The nanobody covers a mostly helical patch on an anti-sigma factor antagonist from Actinoplanes. One side of the patch is a helix presenting serines, a histidine and hydrophobic side chains. The other is a largely nonpolar stretch with exposed backbone around a glycine. All structures and outcomes here are computed predictions, and none has been tested experimentally.

Target sequence: MRITTRHDDDATRLVLAGDLDMATTAVLDDSVTAVLTTTRPRRLVIDAEGLAFCDSSGIHALMRARDRAQRQGTSFVVANPVGIARRTLEITGLLDVLTTATPPAES

Starting nanobody: EVQLVESGGGVVQPGGSLRLSCVASRIISDSSIFAWYRQTPGNQRDWLATILGGTSTFYADSVKGRFTVSRDNAKNTVYLQMNSLRPEDTALYYCRDLDDFYWGQGTLVTVSS

Residues are numbered sequentially along each chain, not by an antibody scheme, and all mutations are in the binder.

At the start, Ser31 and Ile33 of CDR1 meet the helix around target His60. Leu52 and Phe58 of CDR2 cover target Met63, with Phe58 extending to Leu94 and Val97. In CDR3, Leu98 lies against target Ser56 and Thr92, and Asp99 hydrogen-bonds to that serine. The binder's Tyr37, Trp47 and Thr50 hydrogen-bond to the target backbone at Ile91 and Thr92.

## Mutant 1

In the computational screen, Asp30Pro + Thr50Leu + Leu98Arg is predicted to weaken binding greatly. No reliable complex emerges, so only the old contacts offer clues. Leucine cannot replace the Thr50 hydroxyl's bond to the backbone of target Thr92, and arginine puts a charge where Leu98 packs. Proline also constrains CDR1 at a position that only grazes the target.

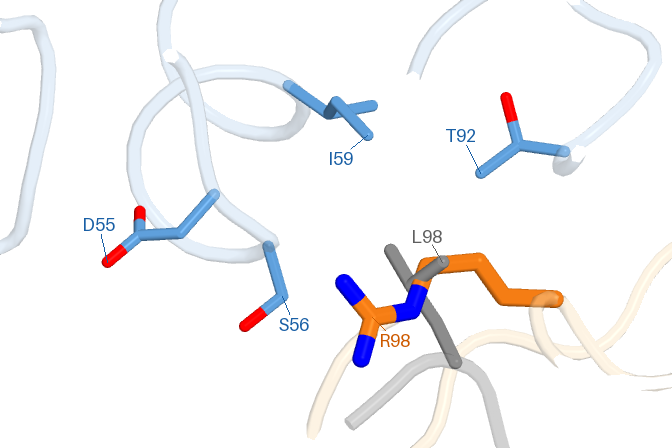
Leu98Arg near target Asp55, Ser56, Ile59 and Thr92, with the old side chain gray, the new one orange and the target blue. Dashes in these pictures mark polar contacts in a single prediction; some don't hold up in repeat predictions, and the text doesn't count them.

## Mutant 2

Per the model, Ser31Leu + Phe58Ser probably impairs recognition of the target severely. The pose is uncertain. Ser31 bonds to target His60 through its backbone, which leucine retains. The likelier cost is therefore replacing the Phe58 ring with a small polar group over the hydrophobic target residues Met63, Leu94 and Val97.

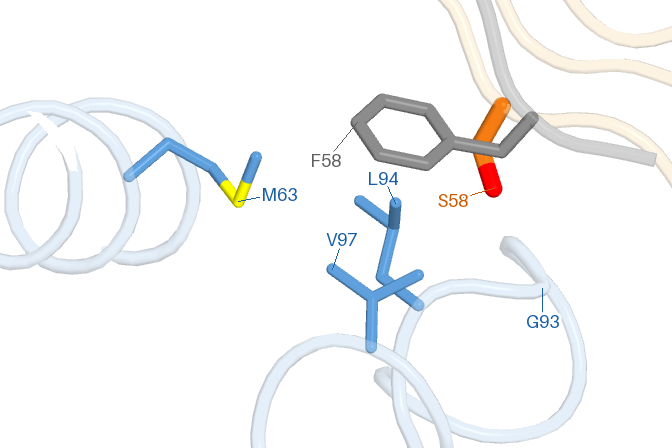
Phe58Ser beside target Met63, Gly93, Leu94 and Val97.

## Mutant 3

After Phe58Tyr + Arg96Thr, modelled binding moves downward relative to the best design so far, still the starting nanobody. Tyrosine keeps the aromatic ring, and Arg96 in CDR3 only brushes target Ile91. The old contacts do not explain the decline, and no dependable new pose is available.

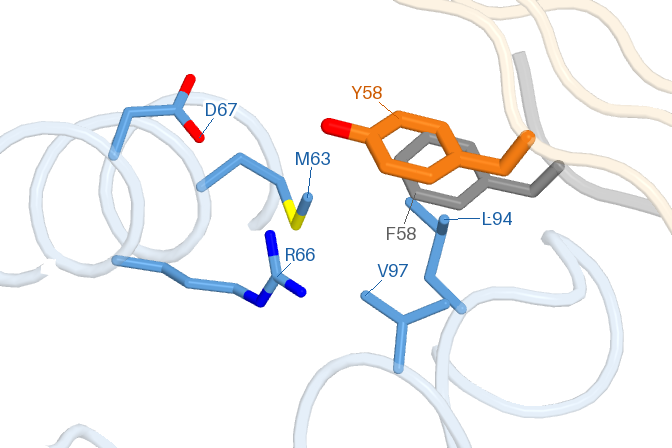
Phe58Tyr with target Met63, Arg66, Asp67, Leu94 and Val97.

## Mutant 4

With Ser31Tyr + Ile33Tyr + Thr50Ser, predicted binding weakens sharply. The model cannot place the binder with confidence. Ile33 fits against target Ser56, Ile59 and His60, and two new rings in CDR1 may crowd that helix. Serine keeps the hydroxyl of Thr50 but gives up its methyl group.

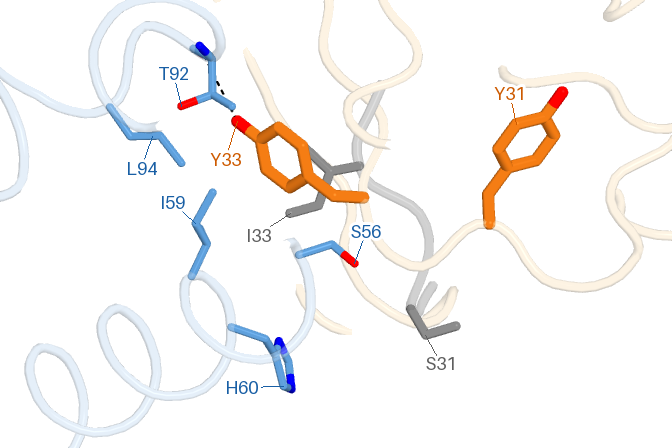
Ile33Tyr and Ser31Tyr near target Ser56, Ile59, His60, Thr92 and Leu94.

## Mutant 5

The Phe58Thr + Leu98Phe mutant is expected to lose affinity for the target. It too lacks a trustworthy pose. Threonine offers less surface to cover target Met63, Leu94 and Val97, while phenylalanine may be too bulky where Leu98 meets target Ser56 and Thr92.

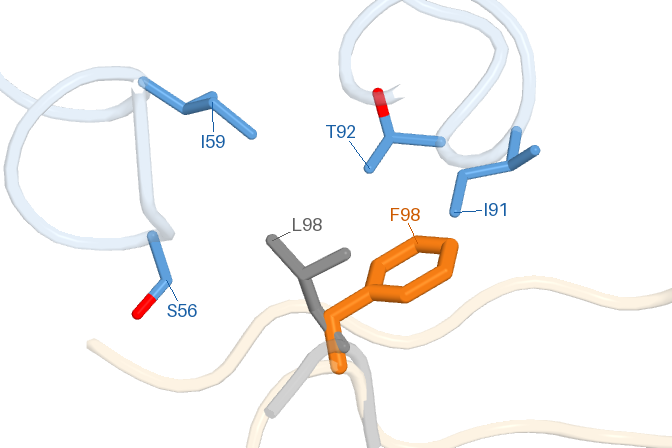
Leu98Phe among target Ser56, Ile59, Ile91 and Thr92.

## Mutant 6

In the screen, Phe58Tyr + Leu98Ile is predicted to strengthen binding greatly. Both residues keep their partners: Tyr58 covers target Met63, Leu94 and Val97, and Ile98 meets target Ser56 and Thr92. The neighboring Asp99 now also packs against that serine and hydrogen-bonds to its backbone. Isoleucine branches close to the main chain and may hold CDR3 in a shape that seats Asp99 better, although the two mutations are not separated here. Both are carried forward in the new best design so far.

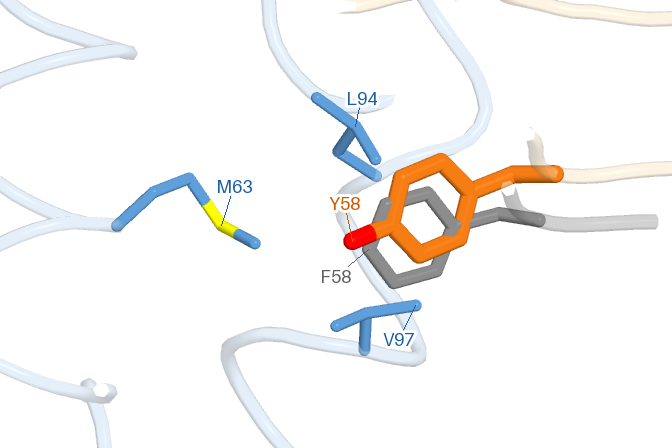
Phe58Tyr against target Met63, Leu94 and Val97.

## Mutant 7

Per the model, Gly53Ser + Ile98Phe probably does serious harm to recognition. Ser53 in CDR2 just skims target His60, as glycine does. Phe98 reaches target Ile59, Thr88 and Ile91 and keeps Thr92, but leaves Ser56, and Asp99 loses its packing and backbone bond there. The ring seems to gain its extra contacts at the expense of that anchor.

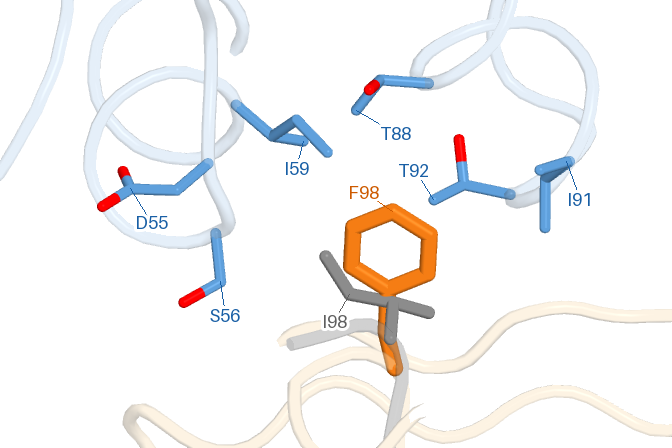
Ile98Phe with target Asp55, Ser56, Ile59, Thr88, Ile91 and Thr92.

## Mutant 8

After Tyr58Pro + Ile98Ala, computed binding falls far below the best design so far. Pro58 retains only target Val97, and Ala98 is too short for more than glancing contact. The binder shifts: Ile33 reaches target Thr92, and Tyr37 finds the backbone of target Glu90 and Gly93. However, Trp47 loses Thr92 and Asp99 loses its backbone bond to Ser56, suggesting that the larger side chains help hold the pose.

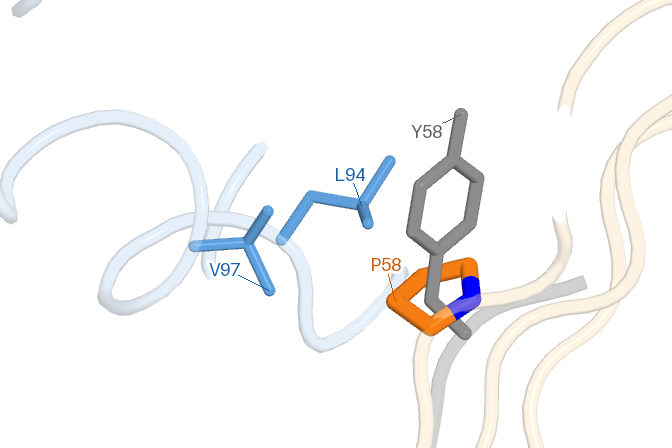
Tyr58Pro near target Leu94 and Val97, with the old binder laid onto the new pose.

## Mutant 9

With Gly53Phe + Tyr58Met, predicted binding weakens substantially. No convincing pose results. Methionine is hydrophobic but lacks the flat, rigid face that Tyr58 presents to target Met63, Leu94 and Val97. A ring replacing Gly53 could also crowd target His60 or distort CDR2.

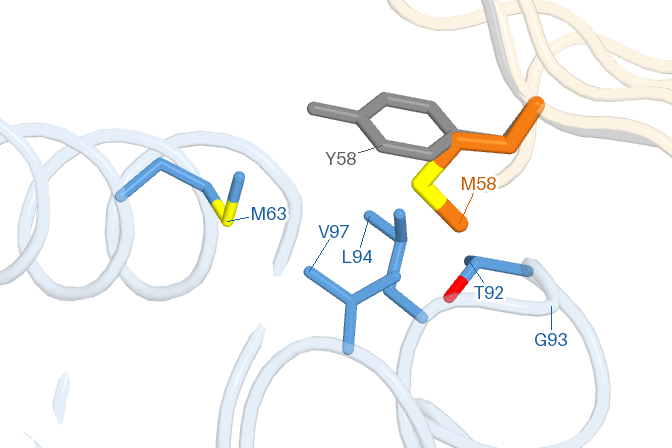
Tyr58Met laid onto the earlier design's pose, near target Met63, Thr92, Gly93, Leu94 and Val97.

## Mutant 10

The Ile33Leu + Ile98Leu + Asp99Gly mutant is expected to lose much of its affinity. Its placement is unresolved. Glycine removes the carboxylate available to hydrogen-bond with target Ser56 and may loosen CDR3. Both leucines also move a branch point in side chains that pack on the same serine, so the mutations may compound one another.

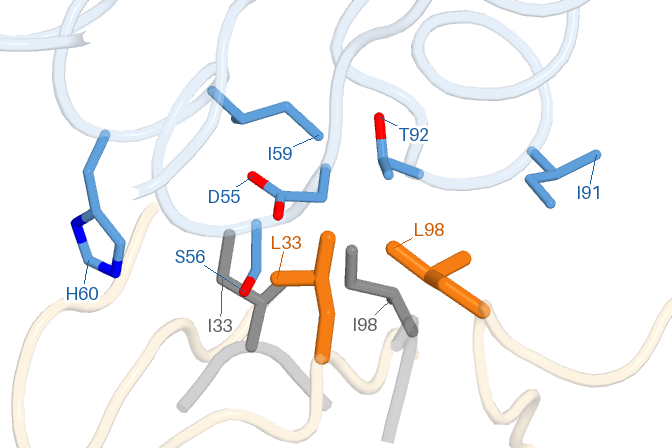
Ile98Leu and Ile33Leu near target Asp55, Ser56, Ile59, His60, Ile91 and Thr92.

## Mutant 11

In the screen, Asp30Thr + Gly53His + Ile98Gln is predicted to weaken binding markedly. Thr30 makes no lasting contact, His53 packs on target His60, and the polar Gln98 keeps target Ser56 but loses Thr92. Much as in mutant 8, Trp47 leaves that threonine, Ile33 (now with Ala35) moves onto it, and Asp99 loses its backbone bond to Ser56. Both mutants lack a sizeable hydrophobic residue at 98, a plausible common cause.

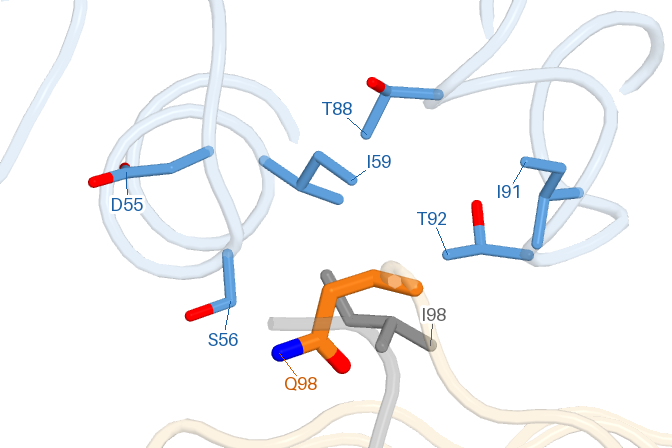
Ile98Gln with target Asp55, Ser56, Ile59, Thr88, Ile91 and Thr92.

## Mutant 12

Per the model, Leu52Ile + Tyr58Phe probably leaves recognition intact. Position 52 trades target His60 for Leu94, and the Asp30 backbone gains a hydrogen bond to His60. Phe58 covers the same residues as tyrosine, suggesting that the ring matters more than the hydroxyl. Neither mutation is kept.

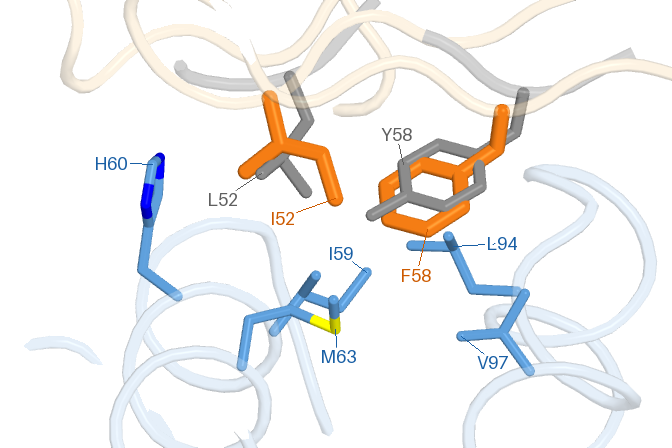
Tyr58Phe and Leu52Ile near target Ile59, His60, Met63, Leu94 and Val97.

## Mutant 13

After Ser31Thr + Tyr58Phe, modelled binding moves neither up nor down to any clear degree. Thr31 preserves the backbone bond to target His60, and Phe58 again packs as tyrosine does. These two neutral results point indirectly to Leu98Ile as the main contributor in mutant 6, which remains the best design so far.

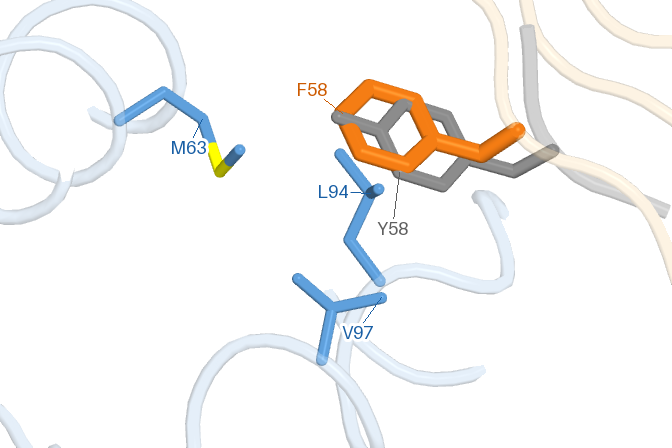
Tyr58Phe against target Met63, Leu94 and Val97.

## Mutant 14

With Ile33Asn + Leu52Tyr, predicted binding weakens. Tyr52 hydrogen-bonds to target His60 and extends to Met63 and Leu94, and Asp99 also bonds to His60. But the polar Asn33 gives up packing on target Ser56 and Ile59 and scarcely reaches His60. Ser31 loses its bond to that histidine, and Trp47 its hold on target Thr92. The new contacts apparently cannot replace the old fit.

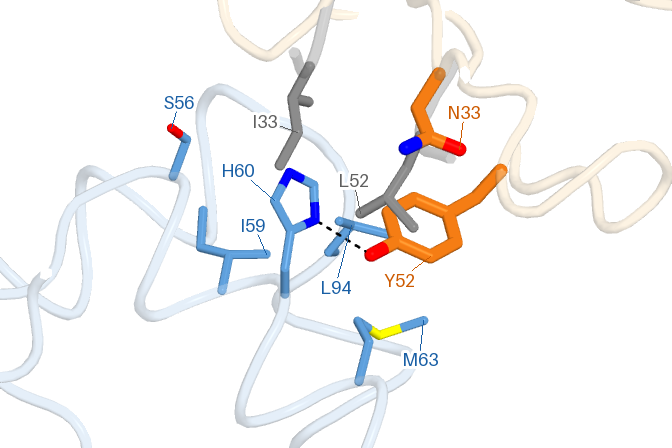
Leu52Tyr and Ile33Asn with target Ser56, Ile59, His60, Met63 and Leu94.

## Mutant 15

The Ser31Met + Leu52Ile + Gly53Thr mutant is expected to gain affinity. Met31 keeps the backbone bond to target His60 and adds packing against it. Ile52 spans target His60, Met63 and Leu94, where leucine packs only on the histidine, while Thr53 stays peripheral. Broader nonpolar contact is a plausible reason, though Ile52 brings no net gain in mutant 12 and no single mutation can be credited. All three join the best design so far.

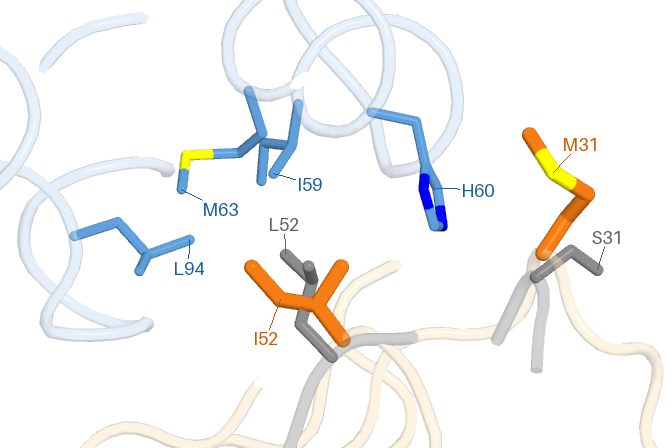
Leu52Ile and Ser31Met beside target Ile59, His60, Met63 and Leu94.

## Mutant 16

In the screen, Ile33Tyr + Asp99Val is predicted to weaken binding drastically. The model settles on no reliable arrangement. Valine removes a repulsion between Asp99 and target Asp55, but its side chain cannot hydrogen-bond to target Ser56. Tyr33 may also crowd the helix, as suspected in mutant 4.

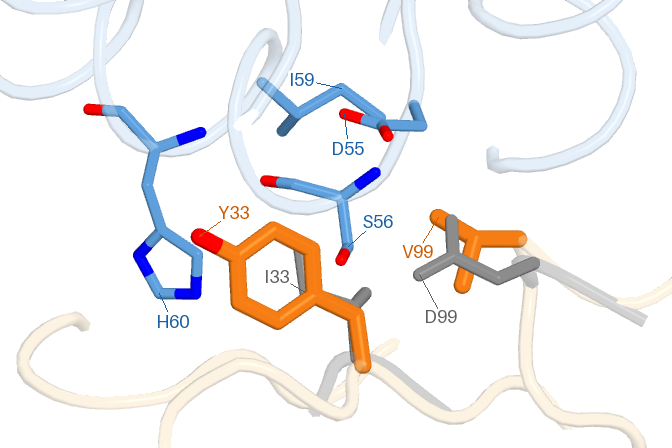
Ile33Tyr and Asp99Val laid onto the earlier design's pose, near target Asp55, Ser56, Ile59 and His60.

## Mutant 17

Per the model, Gly54Glu + Arg96Ala probably enhances recognition. Neither Glu54 in CDR2 nor Ala96 in CDR3 contacts the target steadily, but the binder's Phe101 now packs on target Ile91, which Arg96 previously grazed. Removing the arginine may make room for this ring. That remains uncertain, since Glu54 arrives with it and Arg96Thr is part of the poorer mutant 3. Both mutations are carried forward.

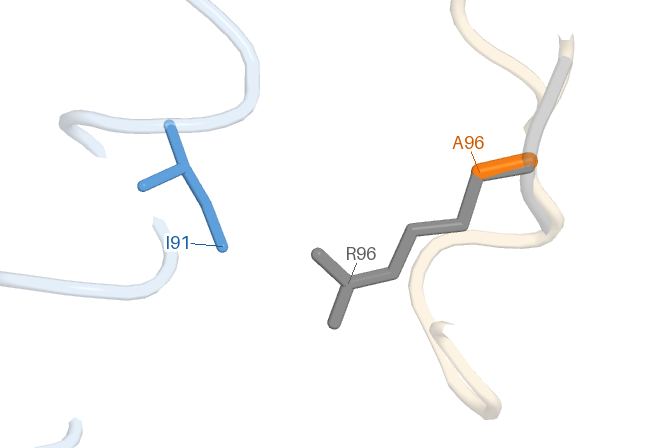
Arg96Ala near target Ile91.

## Mutant 18

After Ile52Arg + Ile98Leu, computed binding drops steeply from the best design so far. Arg52 hydrogen-bonds to target His60 and still packs on Met63, but loses Leu94. Leu98 adds target Ile59 and Thr88 to its partners, so lost contact alone does not explain the size of the drop. A charge beside hydrophobic surface and the altered branching at 98 may both contribute.

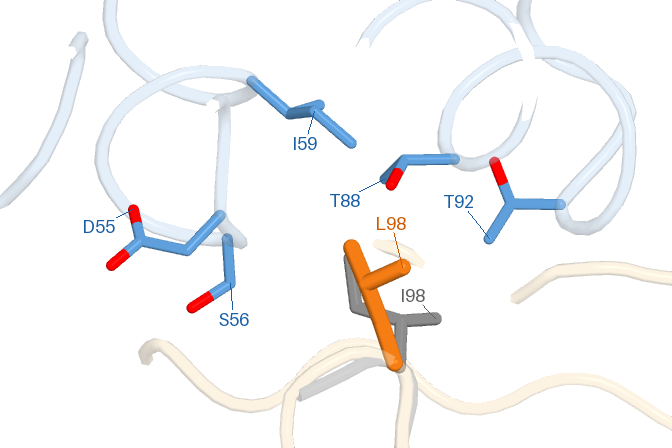
Ile98Leu among target Asp55, Ser56, Ile59, Thr88 and Thr92.

## Mutant 19

With Ile52Lys + Tyr58Trp, predicted binding weakens greatly. Lys52 forms a salt bridge with target Asp67 and keeps Met63, but leaves His60 and Leu94. Trp58 retains the partners of tyrosine, Thr50 reaches target Leu94, and Asp99 bonds to His60. Meanwhile Met31 stops packing on that histidine, and Ile33 comes off target Ser56 and Ile59. The salt bridge and larger ring seem poor compensation for the lost CDR1 packing.

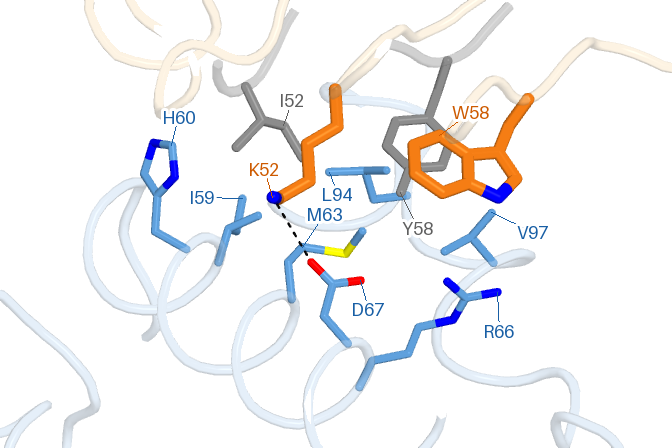
Tyr58Trp and Ile52Lys with target Ile59, His60, Met63, Arg66, Asp67, Leu94 and Val97.

## The resulting design

The overall best is mutant 17, which carries Ser31Met + Leu52Ile + Gly53Thr + Gly54Glu + Phe58Tyr + Arg96Ala + Leu98Ile. It is predicted to bind far better than the starting nanobody, with a confidently modelled interface.

Final sequence: EVQLVESGGGVVQPGGSLRLSCVASRIISDMSIFAWYRQTPGNQRDWLATIITETSTYYADSVKGRFTVSRDNAKNTVYLQMNSLRPEDTALYYCADIDDFYWGQGTLVTVSS

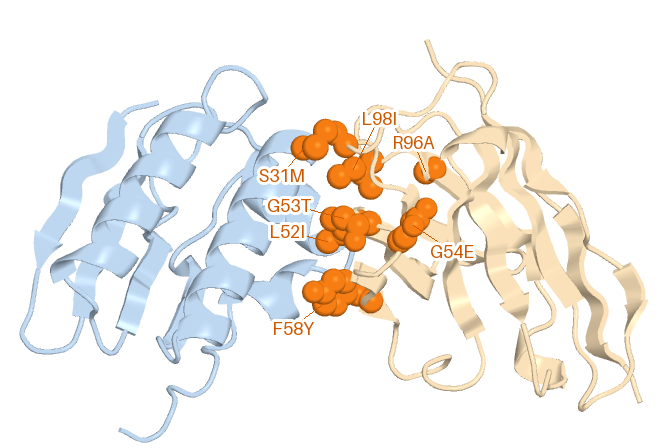
The whole final complex, with the target pale blue, the binder pale orange and side chains that differ from the start as orange spheres.

## What this target wants

The predictions favor compact hydrophobic side chains along the target's Ser56 to Met63 helix. Ile33 covers target Ser56, Ile59 and His60, and Ile52 links His60 and Met63 to Leu94. Ile98 fits between target Ser56 and Thr92, beside an Asp99 that hydrogen-bonds to the serine despite the nearby target Asp55. Position 31 supplies a backbone bond to target His60, and methionine there adds packing on His60 and Ser57.

On the other side, the predictions favor phenylalanine or tyrosine at binder position 58, over target Met63, Leu94 and Val97. The binder's Tyr37, Trp47 and Thr50 hold the target backbone at Ile91 and Thr92, and Phe101 packs on Ile91 in the design carrying Ala96 and Glu54.

Since mutations always come in combination, the cautions apply to patterns. The predictions disfavor mutants that replace Ile33 or Asp99, put a positive charge at 52, remove the ring at 58, or swap Ile98 for something smaller, aromatic or polar, or even for leucine. A new hydrogen bond or salt bridge does not appear worth disturbing the existing fit around target Ser56, His60 and Thr92.